# Minibinder substitutions against an archaeal Rpp14/Pop5 family protein

The surface covered by the binder was a largely hydrophobic stretch of helix and strand, bordered by more polar loops, on an Rpp14/Pop5 family protein from Nitrososphaeria. The binder, an 80-residue miniprotein, met it mainly with its second helix and third strand. All structures and all changes in binding described here were computed, and none was checked by experiment.

Target sequence: MTLSKKKYRYVGIFLSDRLSLNKSTIIEEISGRYLGLFGSIDYNKAHIRIIKINDTPNTIVILKCRLESLTNTLISLSLINLELMVVSISGTLKQLKKKILIFLSYVSENQEGLTSNFRDS

Starting binder: DSEVFRRGLPELLALPKQPLPDSELHIRVAAFTFQKIFVKRGFEIEAVEIEYLSEDVARVRLRVRKDGKTRIVSQRFPLN

Folding the sequences together gives this model.
Amino acid sequence: MTLSKKKYRYVGIFLSDRLSLNKSTIIEEISGRYLGLFGSIDYNKAHIRIIKINDTPNTIVILKCRLESLTNTLISLSLINLELMVVSISGTLKQLKKKILIFLSYVSENQEGLTSNFRDS
Amino acid sequence: DSEVFRRGLPELLALPKQPLPDSELHIRVAAFTFQKIFVKRGFEIEAVEIEYLSEDVARVRLRVRKDGKTRIVSQRFPLN
Repeated sequence: MTLSKKKYRYVGIFLSDRLSLNKSTIIEEISGRYLGLFGSIDYNKAHIRIIKINDTPNTIVILKCRLESLTNTLISLSLINLELMVVSISGTLKQLKKKILIFLSYVSENQEGLTSNFRDS
Repeated sequence: DSEVFRRGLPELLALPKQPLPDSELHIRVAAFTFQKIFVKRGFEIEAVEIEYLSEDVARVRLRVRKDGKTRIVSQRFPLN
């Protein structure tokens, strides 16, 4: 048996809304949902931080949280009233960034998805 | 039918207490959040399908309905 070490996860988030957001606004949305669902003790254990917001060419948000709190963090994210999508989860920032780039290539190739215009046929 | 959206949330909340692989947790949340985008745009979600194209790629497909018209939308996600 090995001693438990504090472990973190990085979460990649795609925002399809065209609104510019800052870290404090995103944190307020997440904390509101998290606190309402799980309480302040559990929220304080999650150590949720916004690592990066990239607005070009698409809005990508990178979030960090404790591994033990990942499930609750994802539930909280899913309840935020924004057009957001969780696109990748990784134990390292390097791997997350790689998977985000792959995801963005999928978005640019997709004719019938997040950004498509719907046509009658 | 909005019932699909509500069923998706209970499934997310009922995740097993034992650790899930990141890819399985990710794809469940991705499928839910993908649906939510279209619900917020006024679509009814008629069906959801997760297809594992390989060990490294999954595709979420939605059948959505709005204004009497049905469409298929999809999005690929890297898993690993």

Each candidate was made from the best design so far, called the template, and compared with it. Substitutions always refer to the binder.

(1) The first candidate carried I72T, in the third strand, where the isoleucine only grazed target E112. The change was predicted to be harmless but no improvement, and the starting design remained the template. Threonine was just as distant from E112, so the polarity of this side chain probably mattered little to the interface.

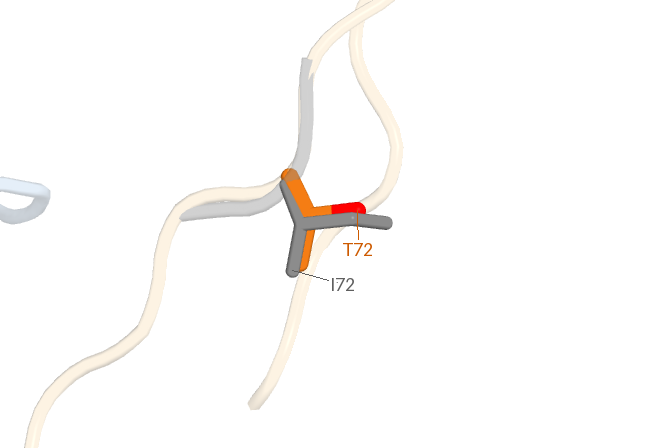
I72T, with the old side chain in gray and the new one in orange; target residues are blue in these close-ups, but none is near enough to be drawn here. In every panel, a dashed line is a polar contact in that particular model; the text goes by what most predictions agree on, which may be fewer bonds.

(2) H26R altered a second-helix histidine that lay against target V87, S88 and I89 and hydrogen-bonded to the backbone of V87. This candidate underperformed in silico and was dropped. Arginine touched S88 and bonded to the backbone of I89 instead, but lost the packing against V87 and I89. A long, charged side chain was probably a poor cover for these hydrophobic strand residues.

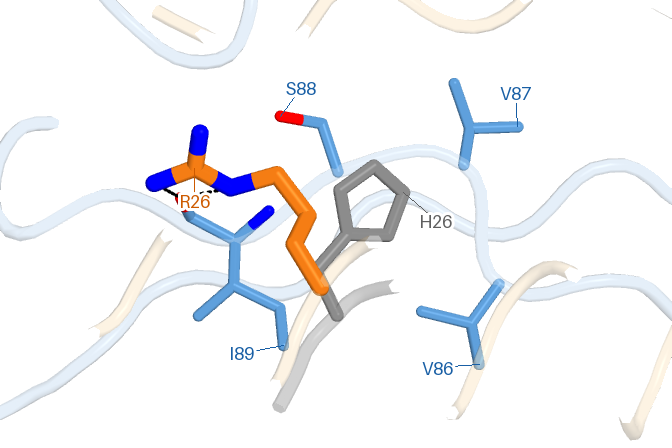
H26R beside target V86, V87, S88 and I89.

(3) In the third strand, R76 rested on target Y106 and formed a salt bridge with target E109. Its replacement, R76I, was expected to hurt binding and was not kept. Isoleucine still reached Y106 but could not pair with the glutamate. The missing salt bridge was the likeliest cause, although some packing elsewhere was also lost.

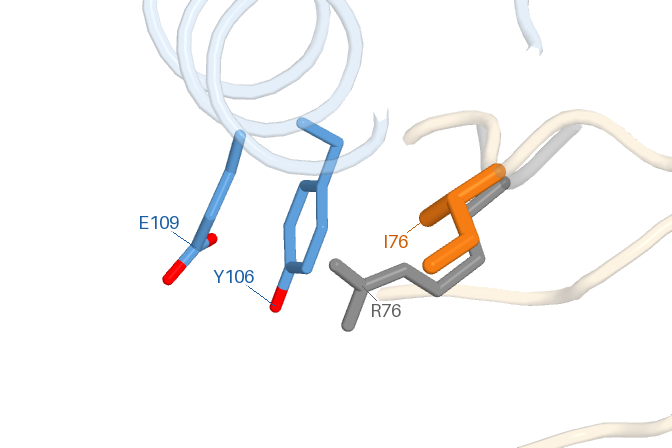
R76I with target Y106 and E109.

(4) K40M replaced a second-helix lysine that hydrogen-bonded to target N81 and leaned on L82 and E83 in the same loop. The substitution was computed to be favorable, and the candidate became the template. Methionine gave up the hydrogen bond and lay along N81, L82 and E83. A flexible, uncharged side chain may have covered this loop without the cost of partly burying a charge.

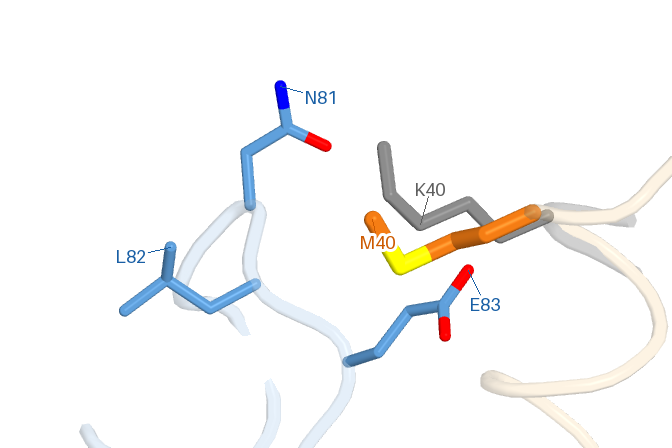
K40M against target N81, L82 and E83.

(5) K69N and V73R were made together in the third strand. K69 had a salt bridge with target D120, and V73 had only a glancing contact with target G113. The pair was predicted to make no real difference, and neither was kept. N69 had no lasting contact with the target, while R73 reached target N117. Either both positions mattered little, or a loss at one offset a gain at the other.

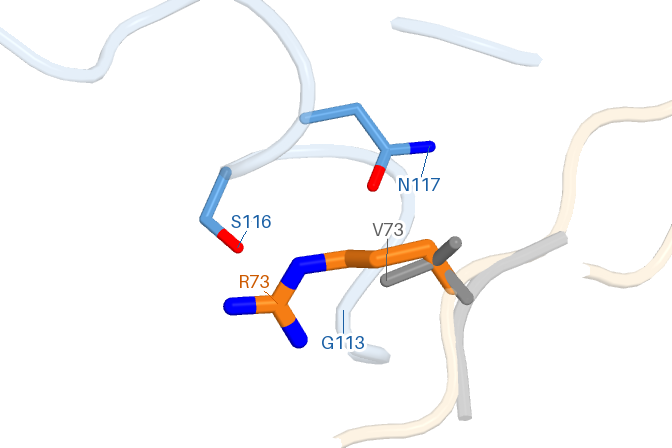
V73R near target G113, S116 and N117.

(6) D22E lengthened an acidic residue in the second helix that touched target R9 and I89 and formed a salt bridge with R9. It was expected neither to help nor to hurt, so the template stood. Glutamate kept the salt bridge and lost the contact with I89. Either acid apparently could supply the charge that paired with R9.

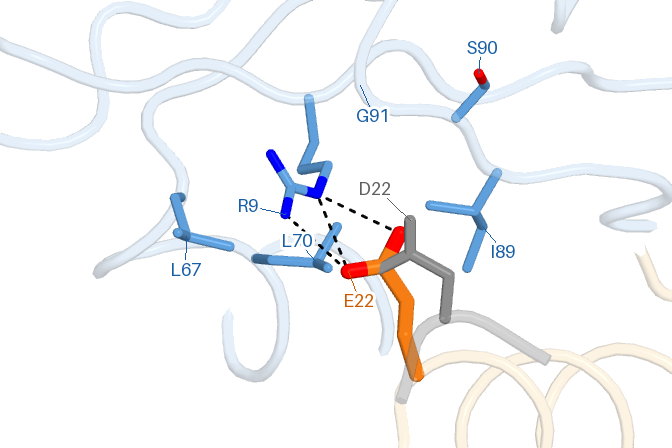
D22E among target R9, L67, L70, I89, S90 and G91.

(7) S74P put a proline in the third strand, where the template's serine only brushed target E112 and G113. The candidate performed about as well as the template in silico and was set aside. Proline sat against E112, with a backbone-to-backbone hydrogen bond to G113. Proline often disrupts strands, but the neighboring target loop may have been adaptable enough to accept it.

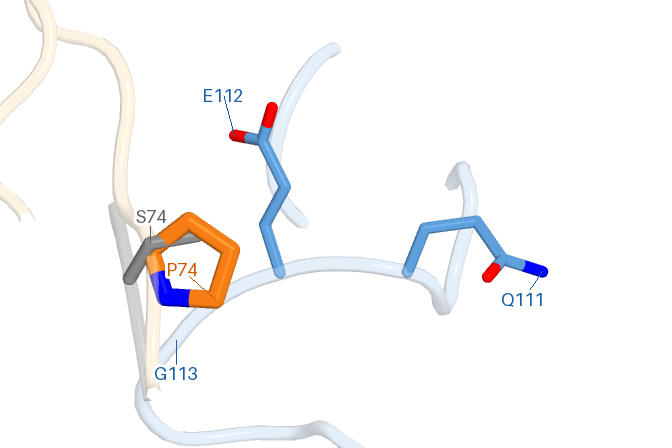
S74P next to target Q111, E112 and G113.

(8) H26L returned to the histidine that, in this template, covered target V86 through I89 and bonded to the backbone of V87. This candidate outperformed the template in silico and replaced it. Leucine covered the same residues without the hydrogen bond. Together with the arginine result, this suggested that nonpolar packing on the target strand was worth more here than a polar link to its backbone.

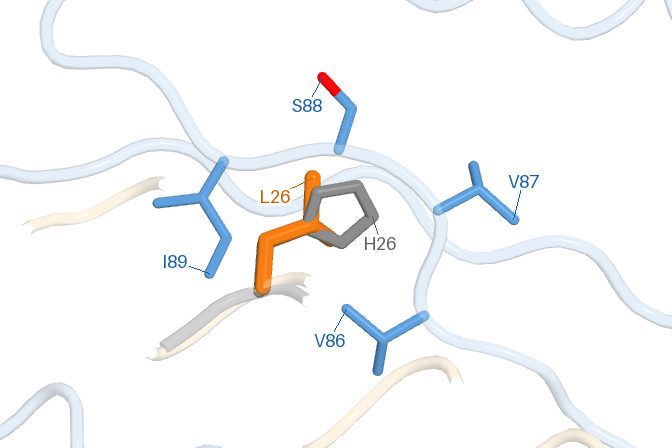
H26L over target V86, V87, S88 and I89.

(9) R76K exchanged the arginine that touched target Y106 and paired with E109. The exchange was computed to be neutral and was not carried forward. Lysine kept both interactions, which isoleucine had not, supporting the inference that this position needed a positive charge on a long side chain.

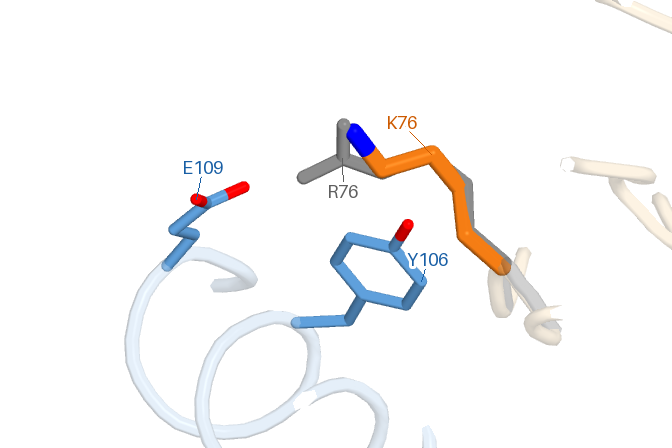
R76K with target Y106 and E109.

(10) T33, in the middle of the second helix, contacted target S78, L84 and M85 and hydrogen-bonded to the backbone of V86. T33H was predicted to be harmless, with no benefit, and the template was unchanged. Histidine kept those interactions, added a hydrogen bond to S78 and rested on V86, while binder I37 lost touch with target L84. The site evidently had room for a larger polar group, but the added contacts did not translate into a predicted gain.

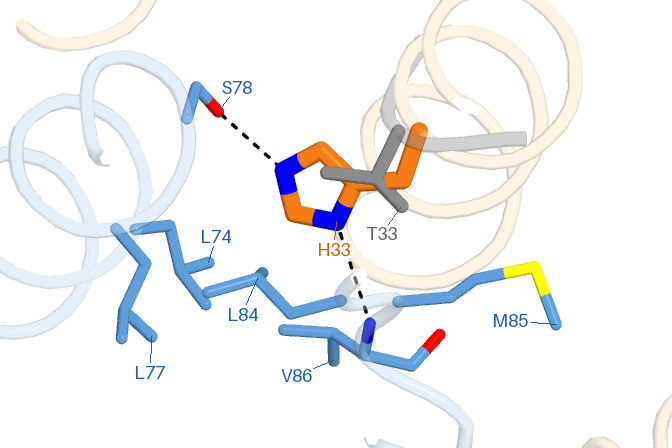
T33H surrounded by target L74, L77, S78, L84, M85 and V86.

(11) R41S shortened a second-helix arginine that lay against target E83 and F118 and formed a salt bridge with E83. Little change in binding was expected, and the arginine was retained. Serine scarcely reached E83. Unlike the one at position 76, this salt bridge seemed dispensable, perhaps because exposure to water weakened it.

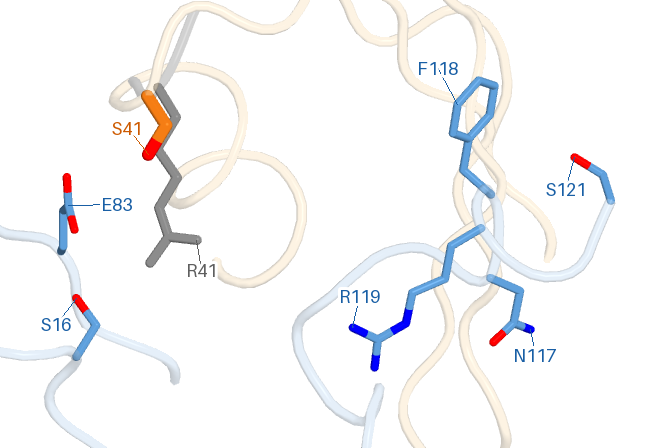
R41S near target S16, E83, N117, F118, R119 and S121.

(12) This candidate combined D22E and T33N. D22 had paired with target R9 and touched I89, while T33 had contacted target S78, L84 and M85 and bonded to the V86 backbone. The combination was predicted to be helpful and became the template. E22 kept the salt bridge and touched target L70 in place of I89. N33 hydrogen-bonded to both S78 and the V86 backbone while staying against M85, and binder P16 settled onto target T71 and I75.

Asparagine's amide may have been a good fit between the target helix and strand, but histidine had bonded to the same partners without benefit, so those bonds alone did not explain the result. D22E had been neutral in an earlier template and T33N was never tried alone, so the credit belonged to the pair.

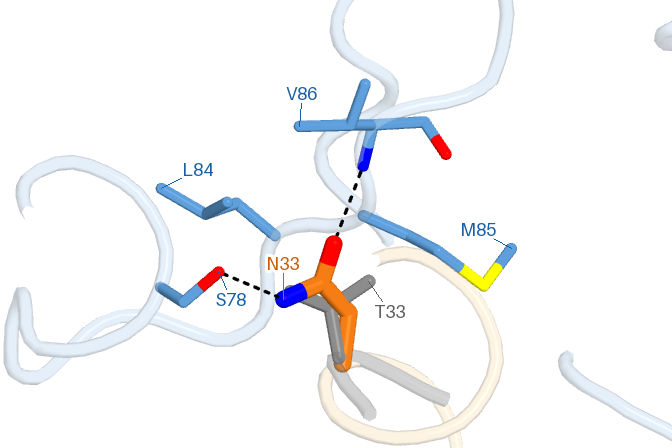
T33N with target S78, L84, M85 and V86.

(13) S74T changed a serine whose backbone, in the current template, hydrogen-bonded to target N110 and E112. The candidate was computed to be on a par with the template and was not adopted. Threonine preserved both bonds. Because they came from the binder's main chain, the side chain probably had little influence, in keeping with the tolerance for proline.

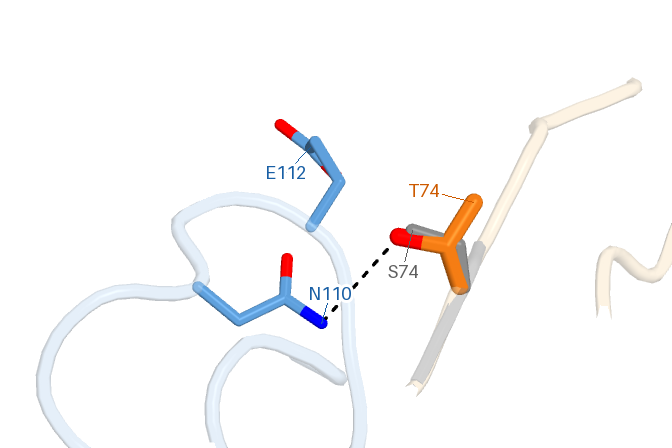
S74T beside target N110 and E112.

(14) A30E and F77W were introduced together. A30, in the second helix, was only just in reach of target M85 and V86, and F77, in the third strand, sat on target M85, V87 and F103. The pair was computed to be unfavorable and was discarded. E30 pressed against V86 and W77 kept the partners of the phenylalanine, but binder L26 lost its contacts with target V86 and V87. A charge beside hydrophobic residues or a larger ring could each have disturbed this packing, and the two effects were not separated.

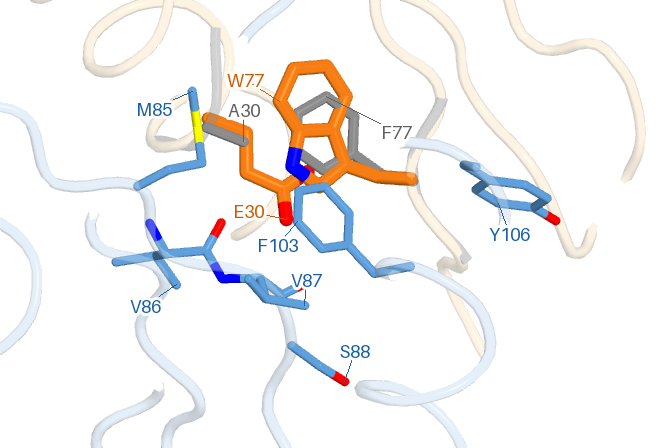
F77W and A30E with target M85, V86, V87, S88, F103 and Y106.

(15) F38M replaced a second-helix phenylalanine that rested on target F118. No appreciable effect on binding was predicted, and the template was kept. Methionine also rested on F118, suggesting that a sizeable nonpolar side chain was sufficient and an aromatic ring was not required.

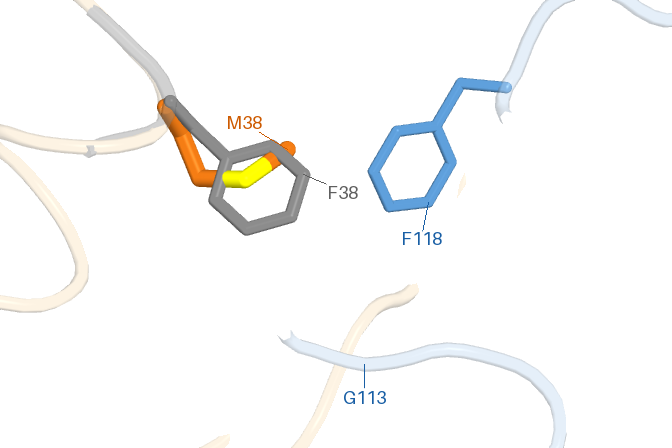
F38M near target G113 and F118.

(16) R76K was tried on the newer template, in which the arginine still lay on target Y106 and paired with E109. The candidate matched the template in silico and did not replace it. Lysine again reproduced both interactions, so the two basic residues appeared interchangeable in either background.

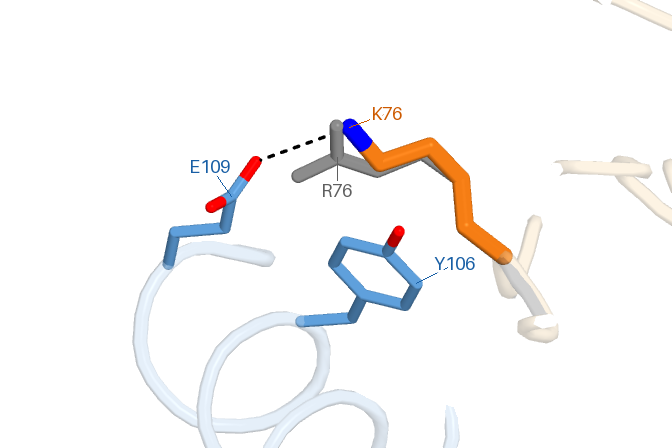
R76K alongside target Y106 and E109.

(17) N33T and M40K restored two starting residues. N33 had bonded to target S78 and the V86 backbone and touched M85, and M40 had lain along target N81, L82 and E83. The double reversion was expected to hurt, and the template kept N33 and M40. T33 regained target L84 but lost the bond to S78. K40 recovered its bond to N81, while binder K36 lost one to the backbone of target L82. The result agreed with the earlier predicted benefit of methionine, but could not show how much position 33 contributed.

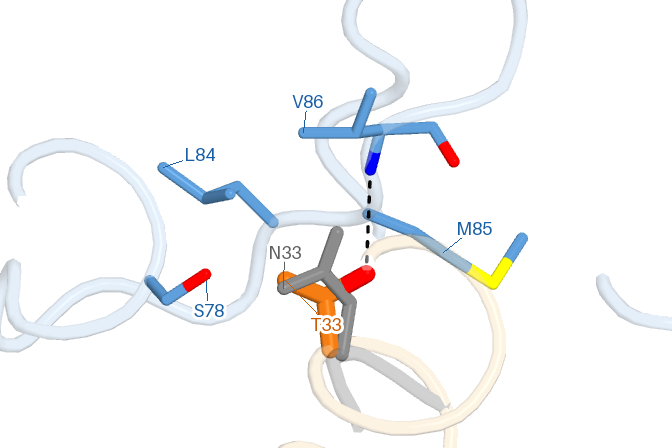
N33T with target S78, L84, M85 and V86.

(18) I37M altered a second-helix isoleucine in contact with target E83 and L114. It was predicted to be harmless without being helpful, and was not kept. Methionine retained those partners and also reached target S16, L84 and M85. Its wider reach may have been offset by the cost of ordering a more flexible side chain.

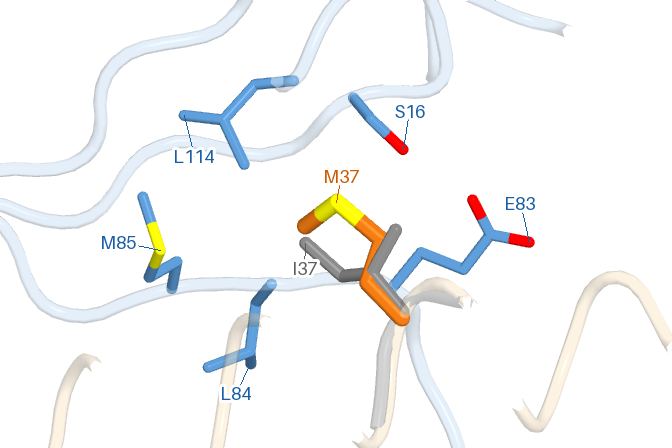
I37M among target S16, E83, L84, M85 and L114.

(19) F34P substituted a phenylalanine within the second helix that lay against target M85 and L114. The change was computed to be strongly unfavorable, and it was rejected. The complex could not be modelled with confidence, so no new contacts could be assigned. Proline lacks the amide hydrogen that a helix needs, and it probably distorted the main binding helix as well as removing a large hydrophobic contact.

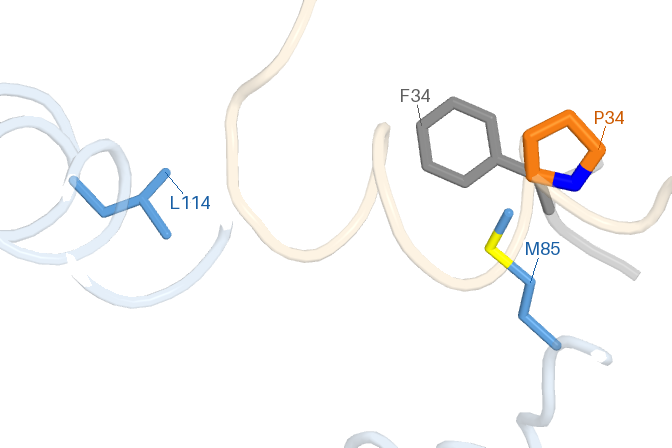
F34P with target M85 and L114.

The best design overall was candidate 12, which carried D22E, H26L, T33N and K40M. It far outperformed the starting design in silico, and its interface was predicted with confidence.

Final binder: DSEVFRRGLPELLALPKQPLPESELLIRVAAFNFQKIFVMRGFEIEAVEIEYLSEDVARVRLRVRKDGKTRIVSQRFPLN

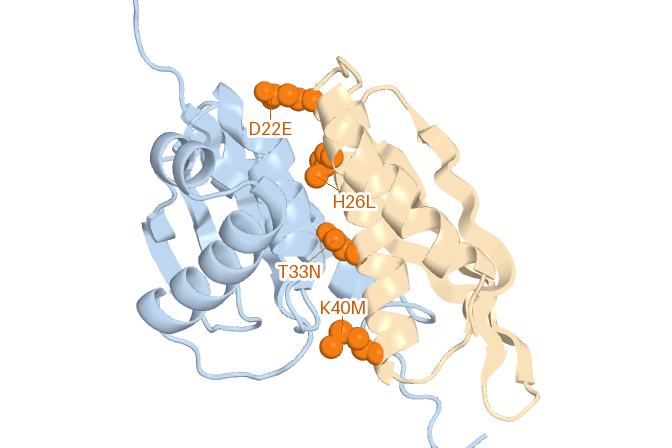
The final complex, with the target in pale blue, the binder in pale orange and the side chains that differ from the start as orange spheres.

The predictions favored an intact second helix presenting nonpolar side chains to the target: leucine at binder position 26 over target V86 to I89, and methionine at 40 along target N81 to E83. Binder F34 and F77 flanked target M85, and positions 37 and 38 accepted methionine as well as their original hydrophobic residues. Binder L25, V29 and P78 also contributed modelled packing, but were never varied.

Among the polar positions, the predictions favored arginine or lysine at 76, facing target Y106 and E109. They also favored asparagine at 33, between target S78 and V86, in combination with glutamate at 22, facing target R9. Positions 41, 72 and 74 tolerated the changes tried, as did 69 and 73 when changed together. The models argued against arginine at 26, loss of the positive charge at 76, the pairing of glutamate at 30 with tryptophan at 77 and, most strongly, proline at 34 within the binding helix.